# Fitting a minibinder to a molybdopterin synthase sulfur carrier

How do you bind a surface where greasy side chains sit right beside polar amides and exposed loop backbone? Covering the nonpolar parts is generally favorable, but any polar group buried along with them loses its water and needs a new hydrogen-bond partner. That is the problem at this site on the molybdopterin synthase sulfur carrier subunit from Gammaproteobacteria.

Target sequence: MIKVVLFASLREALGKSEVEVSAEEVDRISDVISRLSQAHGDTWRESLTSENILVAINQNMVADDHPVTDGDEVAFFPPVTGG

Starting 64-residue minibinder: SPEEAFMELLKSFPGKPLKEVLEKLENWERFFEQLVELEPDEEDYKRMLENVRLNIEQAKEMMQ

All structures and binding effects here are computed predictions, and none has been measured.

The target presents F7, L54, A56 and F77 on strands, with Q59 through A63, H66 and P78 through V80 in loops. Each round makes one substitution in the incumbent, meaning the best binder so far.

## Round 1: N55V

Binder N55, on helix 3, hydrogen bonds to target N60. Predicted binding for the N55V variant is far weaker than for the incumbent, and no reliable binding arrangement emerges. Valine's side chain cannot hydrogen bond and is less comfortable in a helix, either of which could explain the loss.

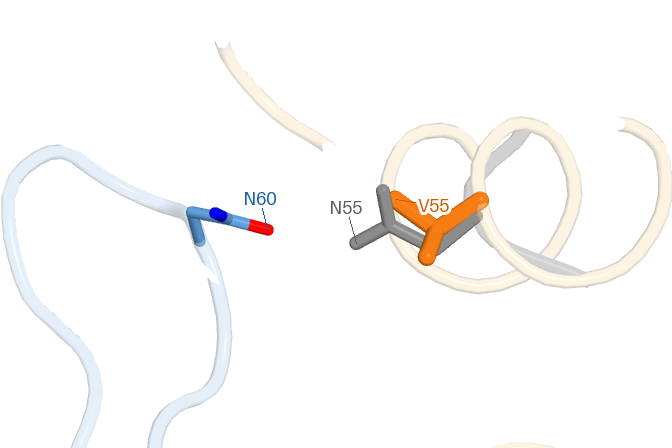
N55V overlaid on the earlier pose, with the old side chain gray, the new one orange and target N60 blue. In every panel, a dashed line is a polar contact in that particular model; the text counts only contacts that most of the models share.

## Round 2: N55Q

Glutamine keeps the amide that N55 offers to target N60 and adds a methylene. Introducing N55Q sharply lowers predicted affinity, leaving the binder's placement uncertain. An amide alone is apparently insufficient, and its reach probably matters too.

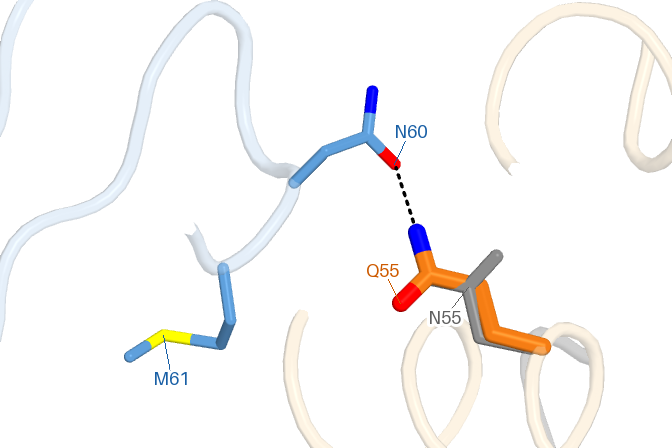
N55Q beside target N60 and M61.

## Round 3: A5M

Binder A5, on helix 1, hydrogen bonds to target N60 through its backbone. A5M is predicted to make little difference to binding, so alanine stays. Methionine keeps that bond and also rests against N60, but the added contact may only just repay the cost of ordering a flexible side chain.

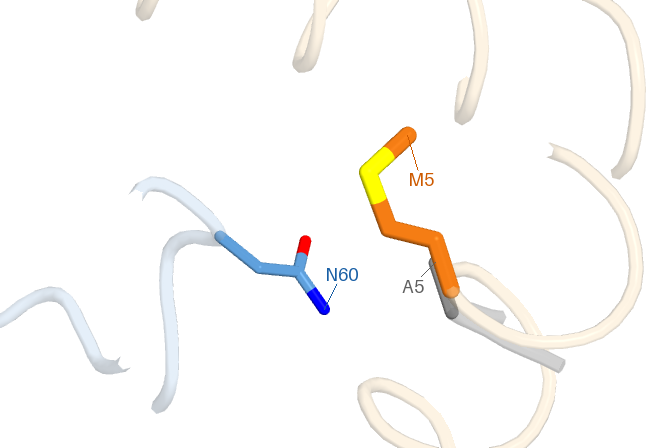
A5M beside target N60.

## Round 4: A59T

Binder A59, on helix 3, has no consistent contact with the target. Modelled binding for A59T falls far below the incumbent's, with no dependable docking. Interface contacts do not explain this, though β-branched threonine may disturb the binder's own helix or packing.

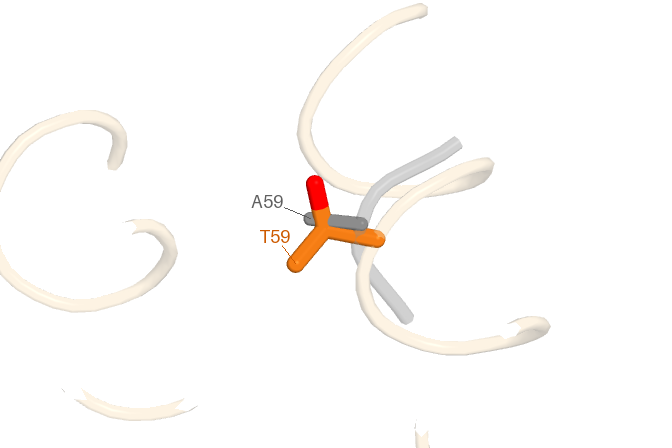
A59T overlaid on the earlier pose, with no target residue near enough to draw.

## Round 5: F31T

Binder F31, on helix 2, lies against target L54, F77, P79 and V80. Introducing F31T raises predicted affinity, and this variant becomes the incumbent. Threonine retains only the L54 and V80 contacts. Perhaps the ring crowds this patch, and a smaller residue lets the helix settle better.

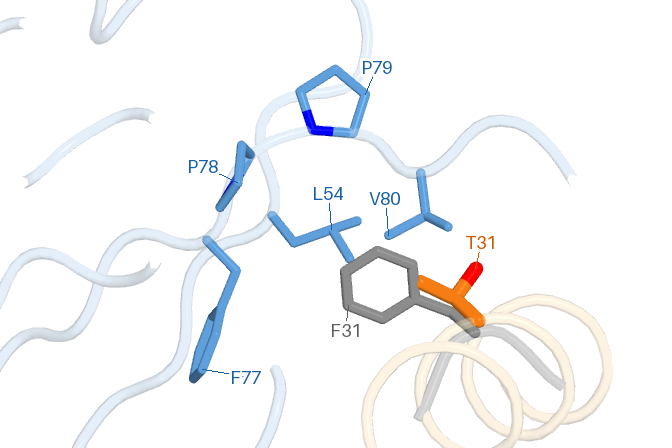
F31T among target L54, F77, P78, P79 and V80.

## Round 6: N51H

Binder N51, on helix 3, hydrogen bonds to the backbone of target Q59. N51H is expected to impair binding severely.

Histidine keeps that bond, but contacts shift elsewhere. Binder S12 now touches target V62, binder Q34 bonds to the target's T81 backbone, and binder E39 forms a salt bridge with target R11. Meanwhile, binder A5, R47 and V52 lose their respective contacts with target N60, Q59 and M61. The ring may push the binder into a poorer seating on this loop.

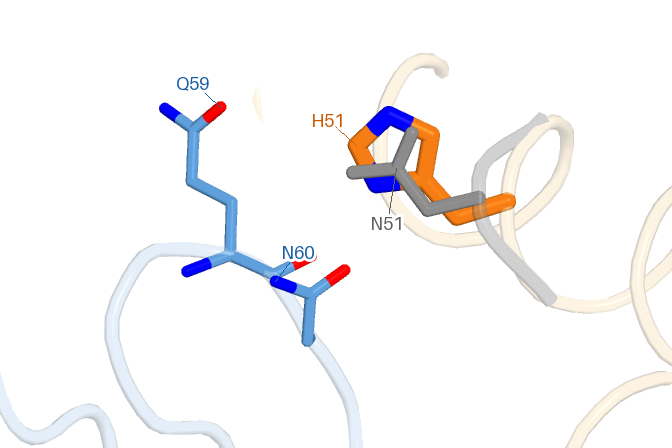
N51H beside target Q59 and N60.

## Round 7: N51L

Leucine is a nonpolar replacement, roughly similar in shape, for the asparagine bonded to target Q59. Computed binding for N51L is far weaker than for the incumbent, and the complex is poorly defined. Together with histidine, this suggests that the position needs both polarity and compactness.

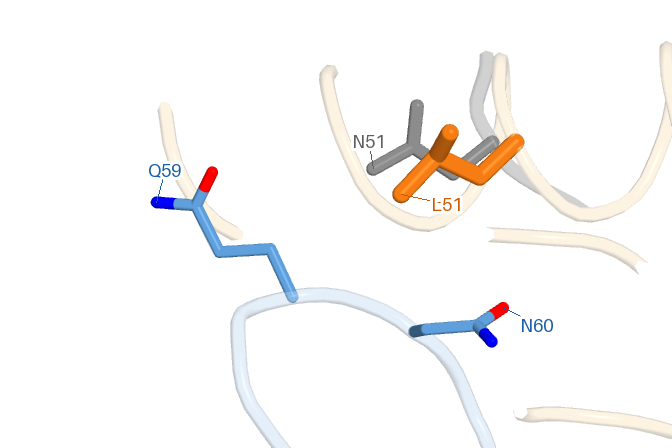
N51L overlaid on the earlier pose, near target Q59 and N60.

## Round 8: L9S

Binder L9, on helix 1, only grazes target N60, M61, V62 and H66. Introducing L9S greatly lowers predicted affinity, and the binder finds no convincing position. Small, polar serine may remove hydrophobic bulk that supports the binding face.

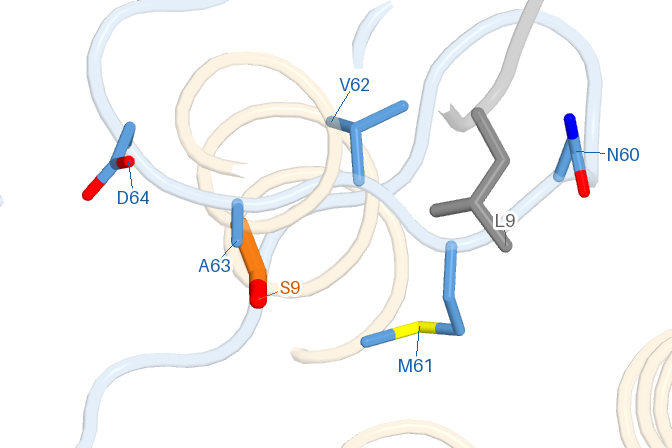
L9S overlaid on the earlier pose, near target N60 through D64.

## Round 9: L9M

Methionine replaces that same lightly touching leucine with an unbranched hydrophobic chain. L9M is predicted to improve binding, and it joins F31T in the incumbent. M9 brushes the same target residues, so the contacts do not explain the gain. Its flexibility may allow an easier fit.

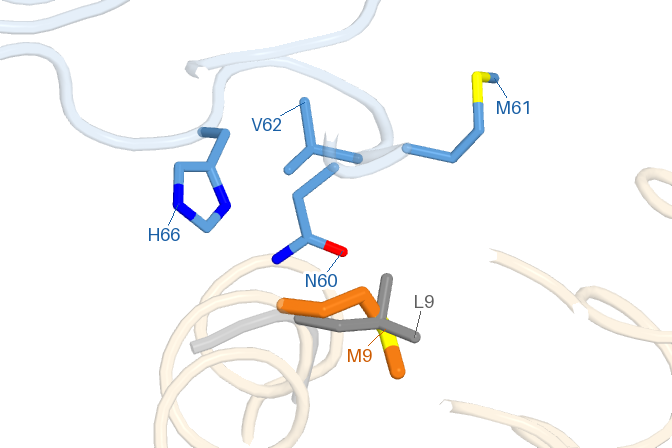
L9M beside target N60, M61, V62 and H66.

## Round 10: F13M

Binder F13, in the loop after helix 1, rests on target A63. Modelled binding for F13M is far below the incumbent's, with no trustworthy pose. A rigid ring may cover A63 and brace the binder's loop in a way that methionine cannot.

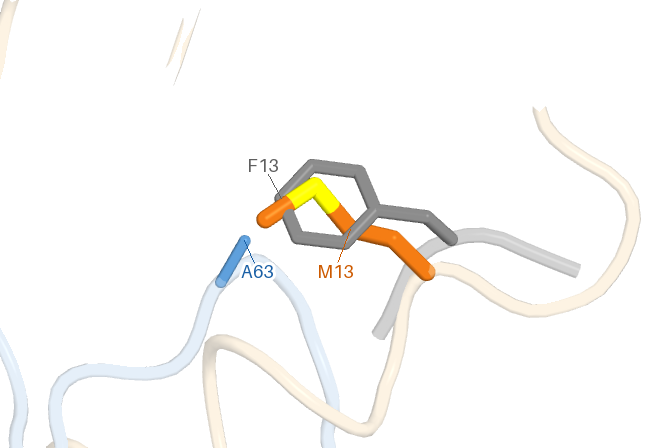
F13M overlaid on the earlier pose, near target A63.

## Round 11: R47A

Binder R47, on helix 3, makes only glancing contact with target Q59 in the incumbent. Introducing R47A leaves predicted affinity about the same, and arginine is retained. Alanine also skims Q59, suggesting that neither the long chain nor its charge contributes much.

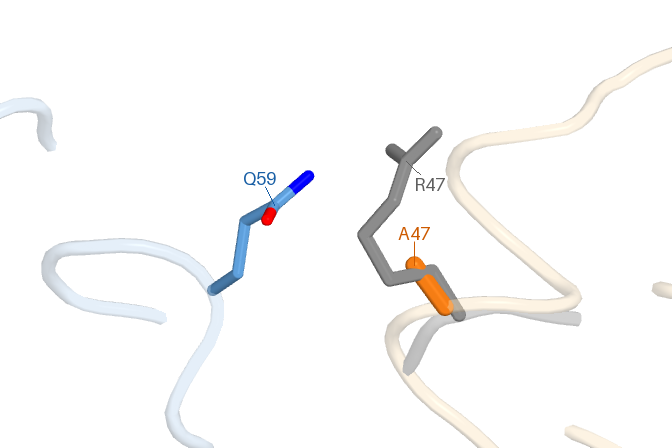
R47A beside target Q59.

## Round 12: W28Y

Binder W28, on helix 2, spans target M61, V62 and A63. W28Y is predicted to impair binding badly, and no clear docking remains. Tyrosine is still aromatic, but its smaller ring probably cannot reproduce the indole's coverage.

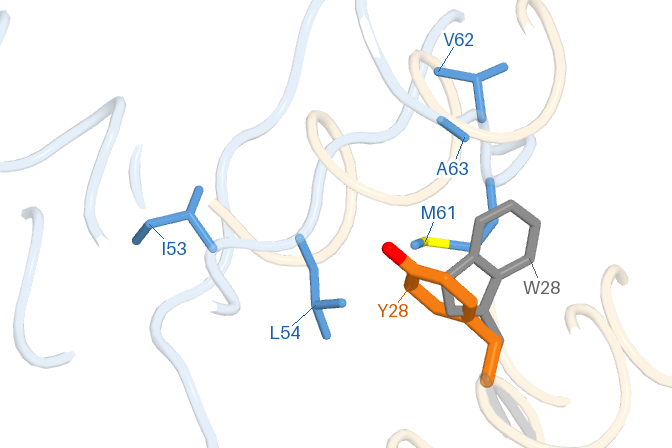
W28Y overlaid on the earlier pose, near target I53, L54 and M61 through A63.

## Round 13: S12T

Binder S12, on helix 1, touches target A63 and hydrogen bonds to its backbone, as well as to target H66. Computed binding for S12T is far weaker than for the incumbent. Threonine keeps the A63 interactions and adds contact with target V62, but loses the bonding to H66. Binder E8 also trades a hydrogen bond with H66 for simple packing. The extra methyl seems to disrupt a closely fitted polar network.

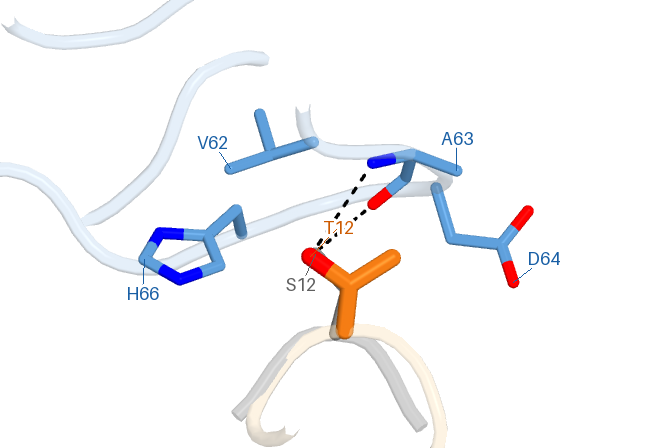
S12T beside target V62, A63, D64 and H66.

## Round 14: W28M

Methionine offers a flexible hydrophobic chain where W28 covers target M61 through A63. Introducing W28M lowers expected affinity steeply and leaves the binding mode unresolved. Hydrophobicity without a broad, flat surface appears inadequate here.

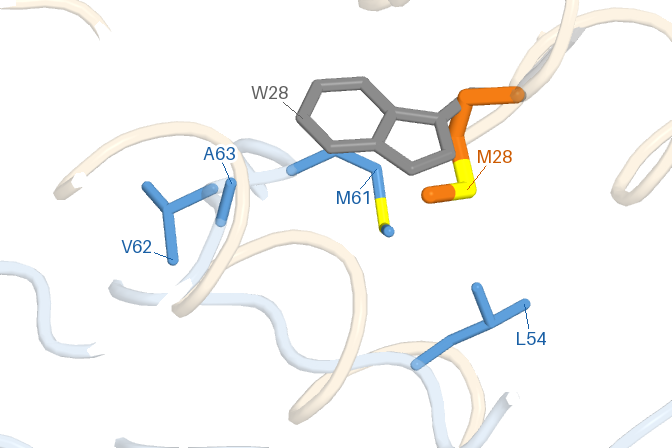
W28M overlaid on the earlier pose, near target L54 and M61 through A63.

## Round 15: M9F

Binder M9 lightly contacts target N60, M61, V62 and H66. M9F is predicted to weaken binding greatly. Phenylalanine grazes only M61, while binder E8 loses a hydrogen bond to H66 and binder V52 loses contact with M61. Given the serine and leucine results, this space probably suits moderate, adaptable hydrophobic bulk.

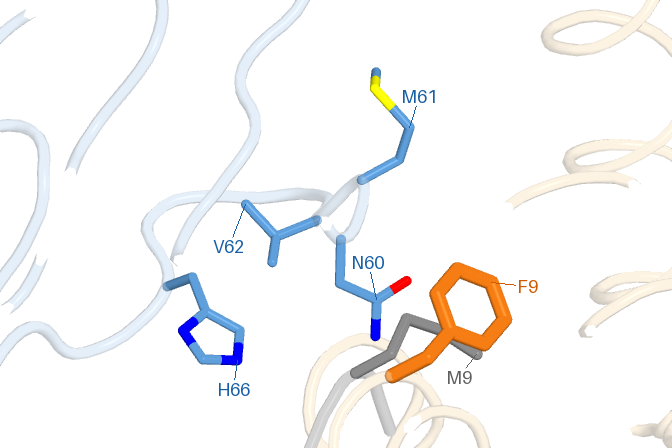
M9F beside target N60, M61, V62 and H66.

## Round 16: F32V

Binder F32, on helix 2, bridges target M61 and F77. Predicted binding for F32V is far below the incumbent's, without a credible bound arrangement. Valine is probably too short to fill the gap, so the shrinking that helps at neighboring position 31 does not transfer.

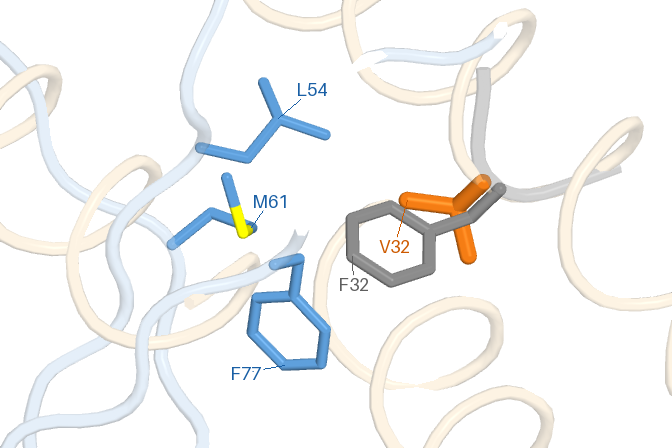
F32V overlaid on the earlier pose, near target L54, M61 and F77.

## Round 17: N55H

Histidine puts a polar ring in place of the N55 amide that bonds to target N60. Introducing N55H sharply reduces modelled affinity, and the binder cannot be placed reliably. With valine and glutamine also faring poorly, asparagine's particular geometry looks important.

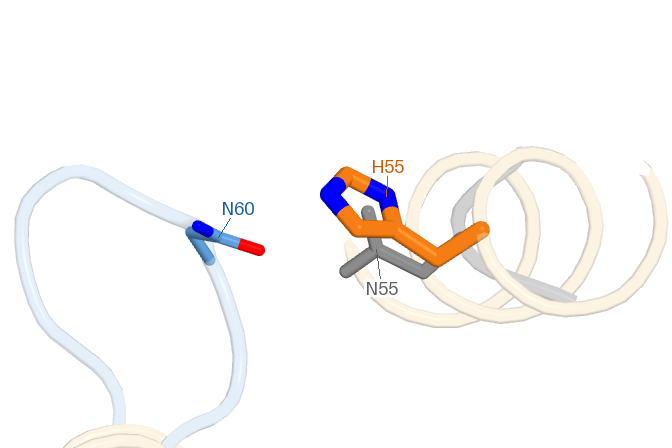
N55H overlaid on the earlier pose, near target N60.

## Round 18: W28L

Helix-friendly leucine replaces the indole lying across target M61 through A63. W28L is expected to impair binding severely, and its docking is uncertain. Tyrosine, methionine and leucine are all smaller than tryptophan, which points to a need for its size and shape.

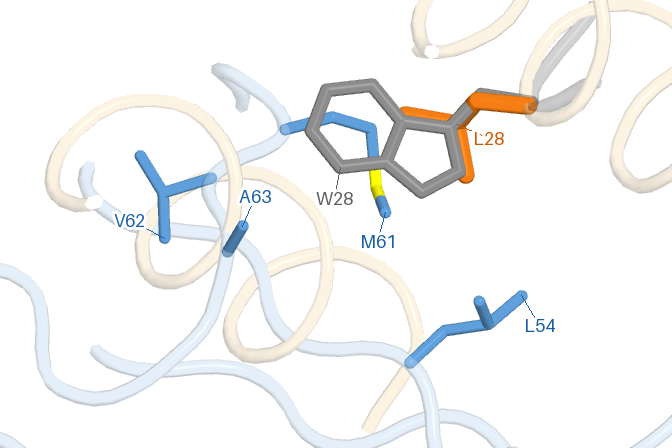
W28L overlaid on the earlier pose, near target L54 and M61 through A63.

## Round 19: L35K

Binder L35, on helix 2, sits against target V80. Predicted binding for L35K is stronger than for the incumbent, so the substitution is kept.

Lysine preserves the V80 contact and hydrogen bonds to the backbone of target P78. Its methylenes plausibly stand in for leucine while its amine satisfies a carbonyl. Elsewhere, binder T31 loses contact with target L54, while binder N51 gains packing on target N60 and hydrogen bonds to N60 and the M61 backbone. Some of the benefit may come from that adjustment.

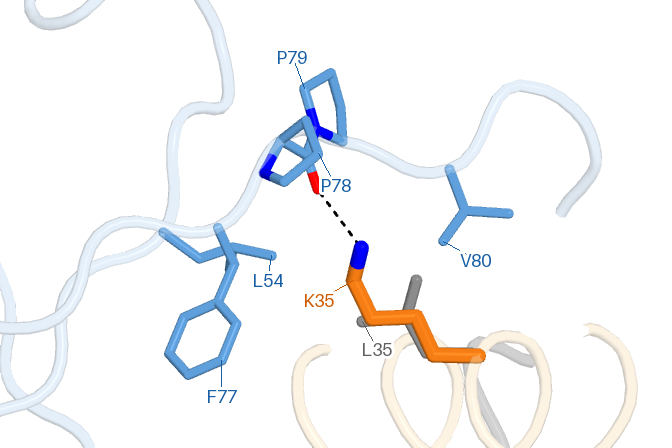
L35K among target L54, F77, P78, P79 and V80.

## The resulting design: L9M, F31T and L35K

The best design carries these three substitutions. It is predicted to bind far better than the starting binder, and its interface is modelled with confidence.

Final sequence: SPEEAFMEMLKSFPGKPLKEVLEKLENWERTFEQKVELEPDEEDYKRMLENVRLNIEQAKEMMQ

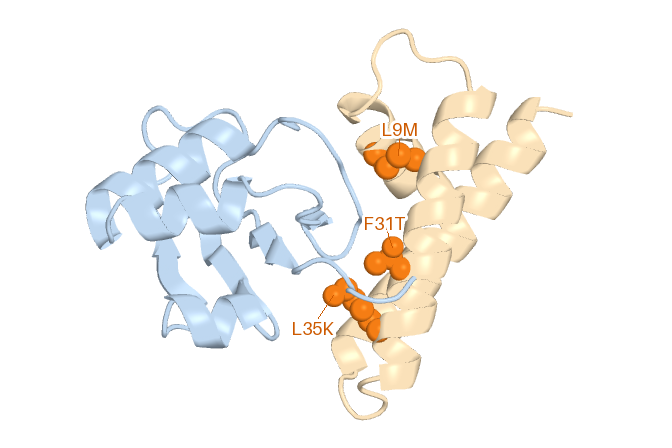
The final complex, with the target pale blue, the binder pale orange and the L9M, F31T and L35K side chains as orange spheres.

## What this target wants

Along the target's Q59 to H66 stretch, the predictions favor compact polar residues: asparagine at binder positions 51 and 55, and serine at 12. Even conservative enlargements there are costly.

Beside them, the models favor large aromatics, with binder W28 across target M61 through A63, F13 on target A63, and F32 between target M61 and F77. Binder M48 also covers M61 and F77, and binder Y45 meets target F7 and F77, although neither is tested by substitution.

Near the target's P78 to V80 loop, threonine is preferred to phenylalanine at binder position 31, and lysine at 35 supplies both packing and a backbone hydrogen bond. On helix 1, position 9 does best with flexible methionine, while binder positions 5 and 47 tolerate the changes tried.

The predictions argue against shrinking the aromatics at binder positions 13, 28 and 32, replacing the interface asparagines, or putting serine or phenylalanine at 9. They also favor keeping binder A59, a reminder that a residue without steady target contact is not necessarily free to change.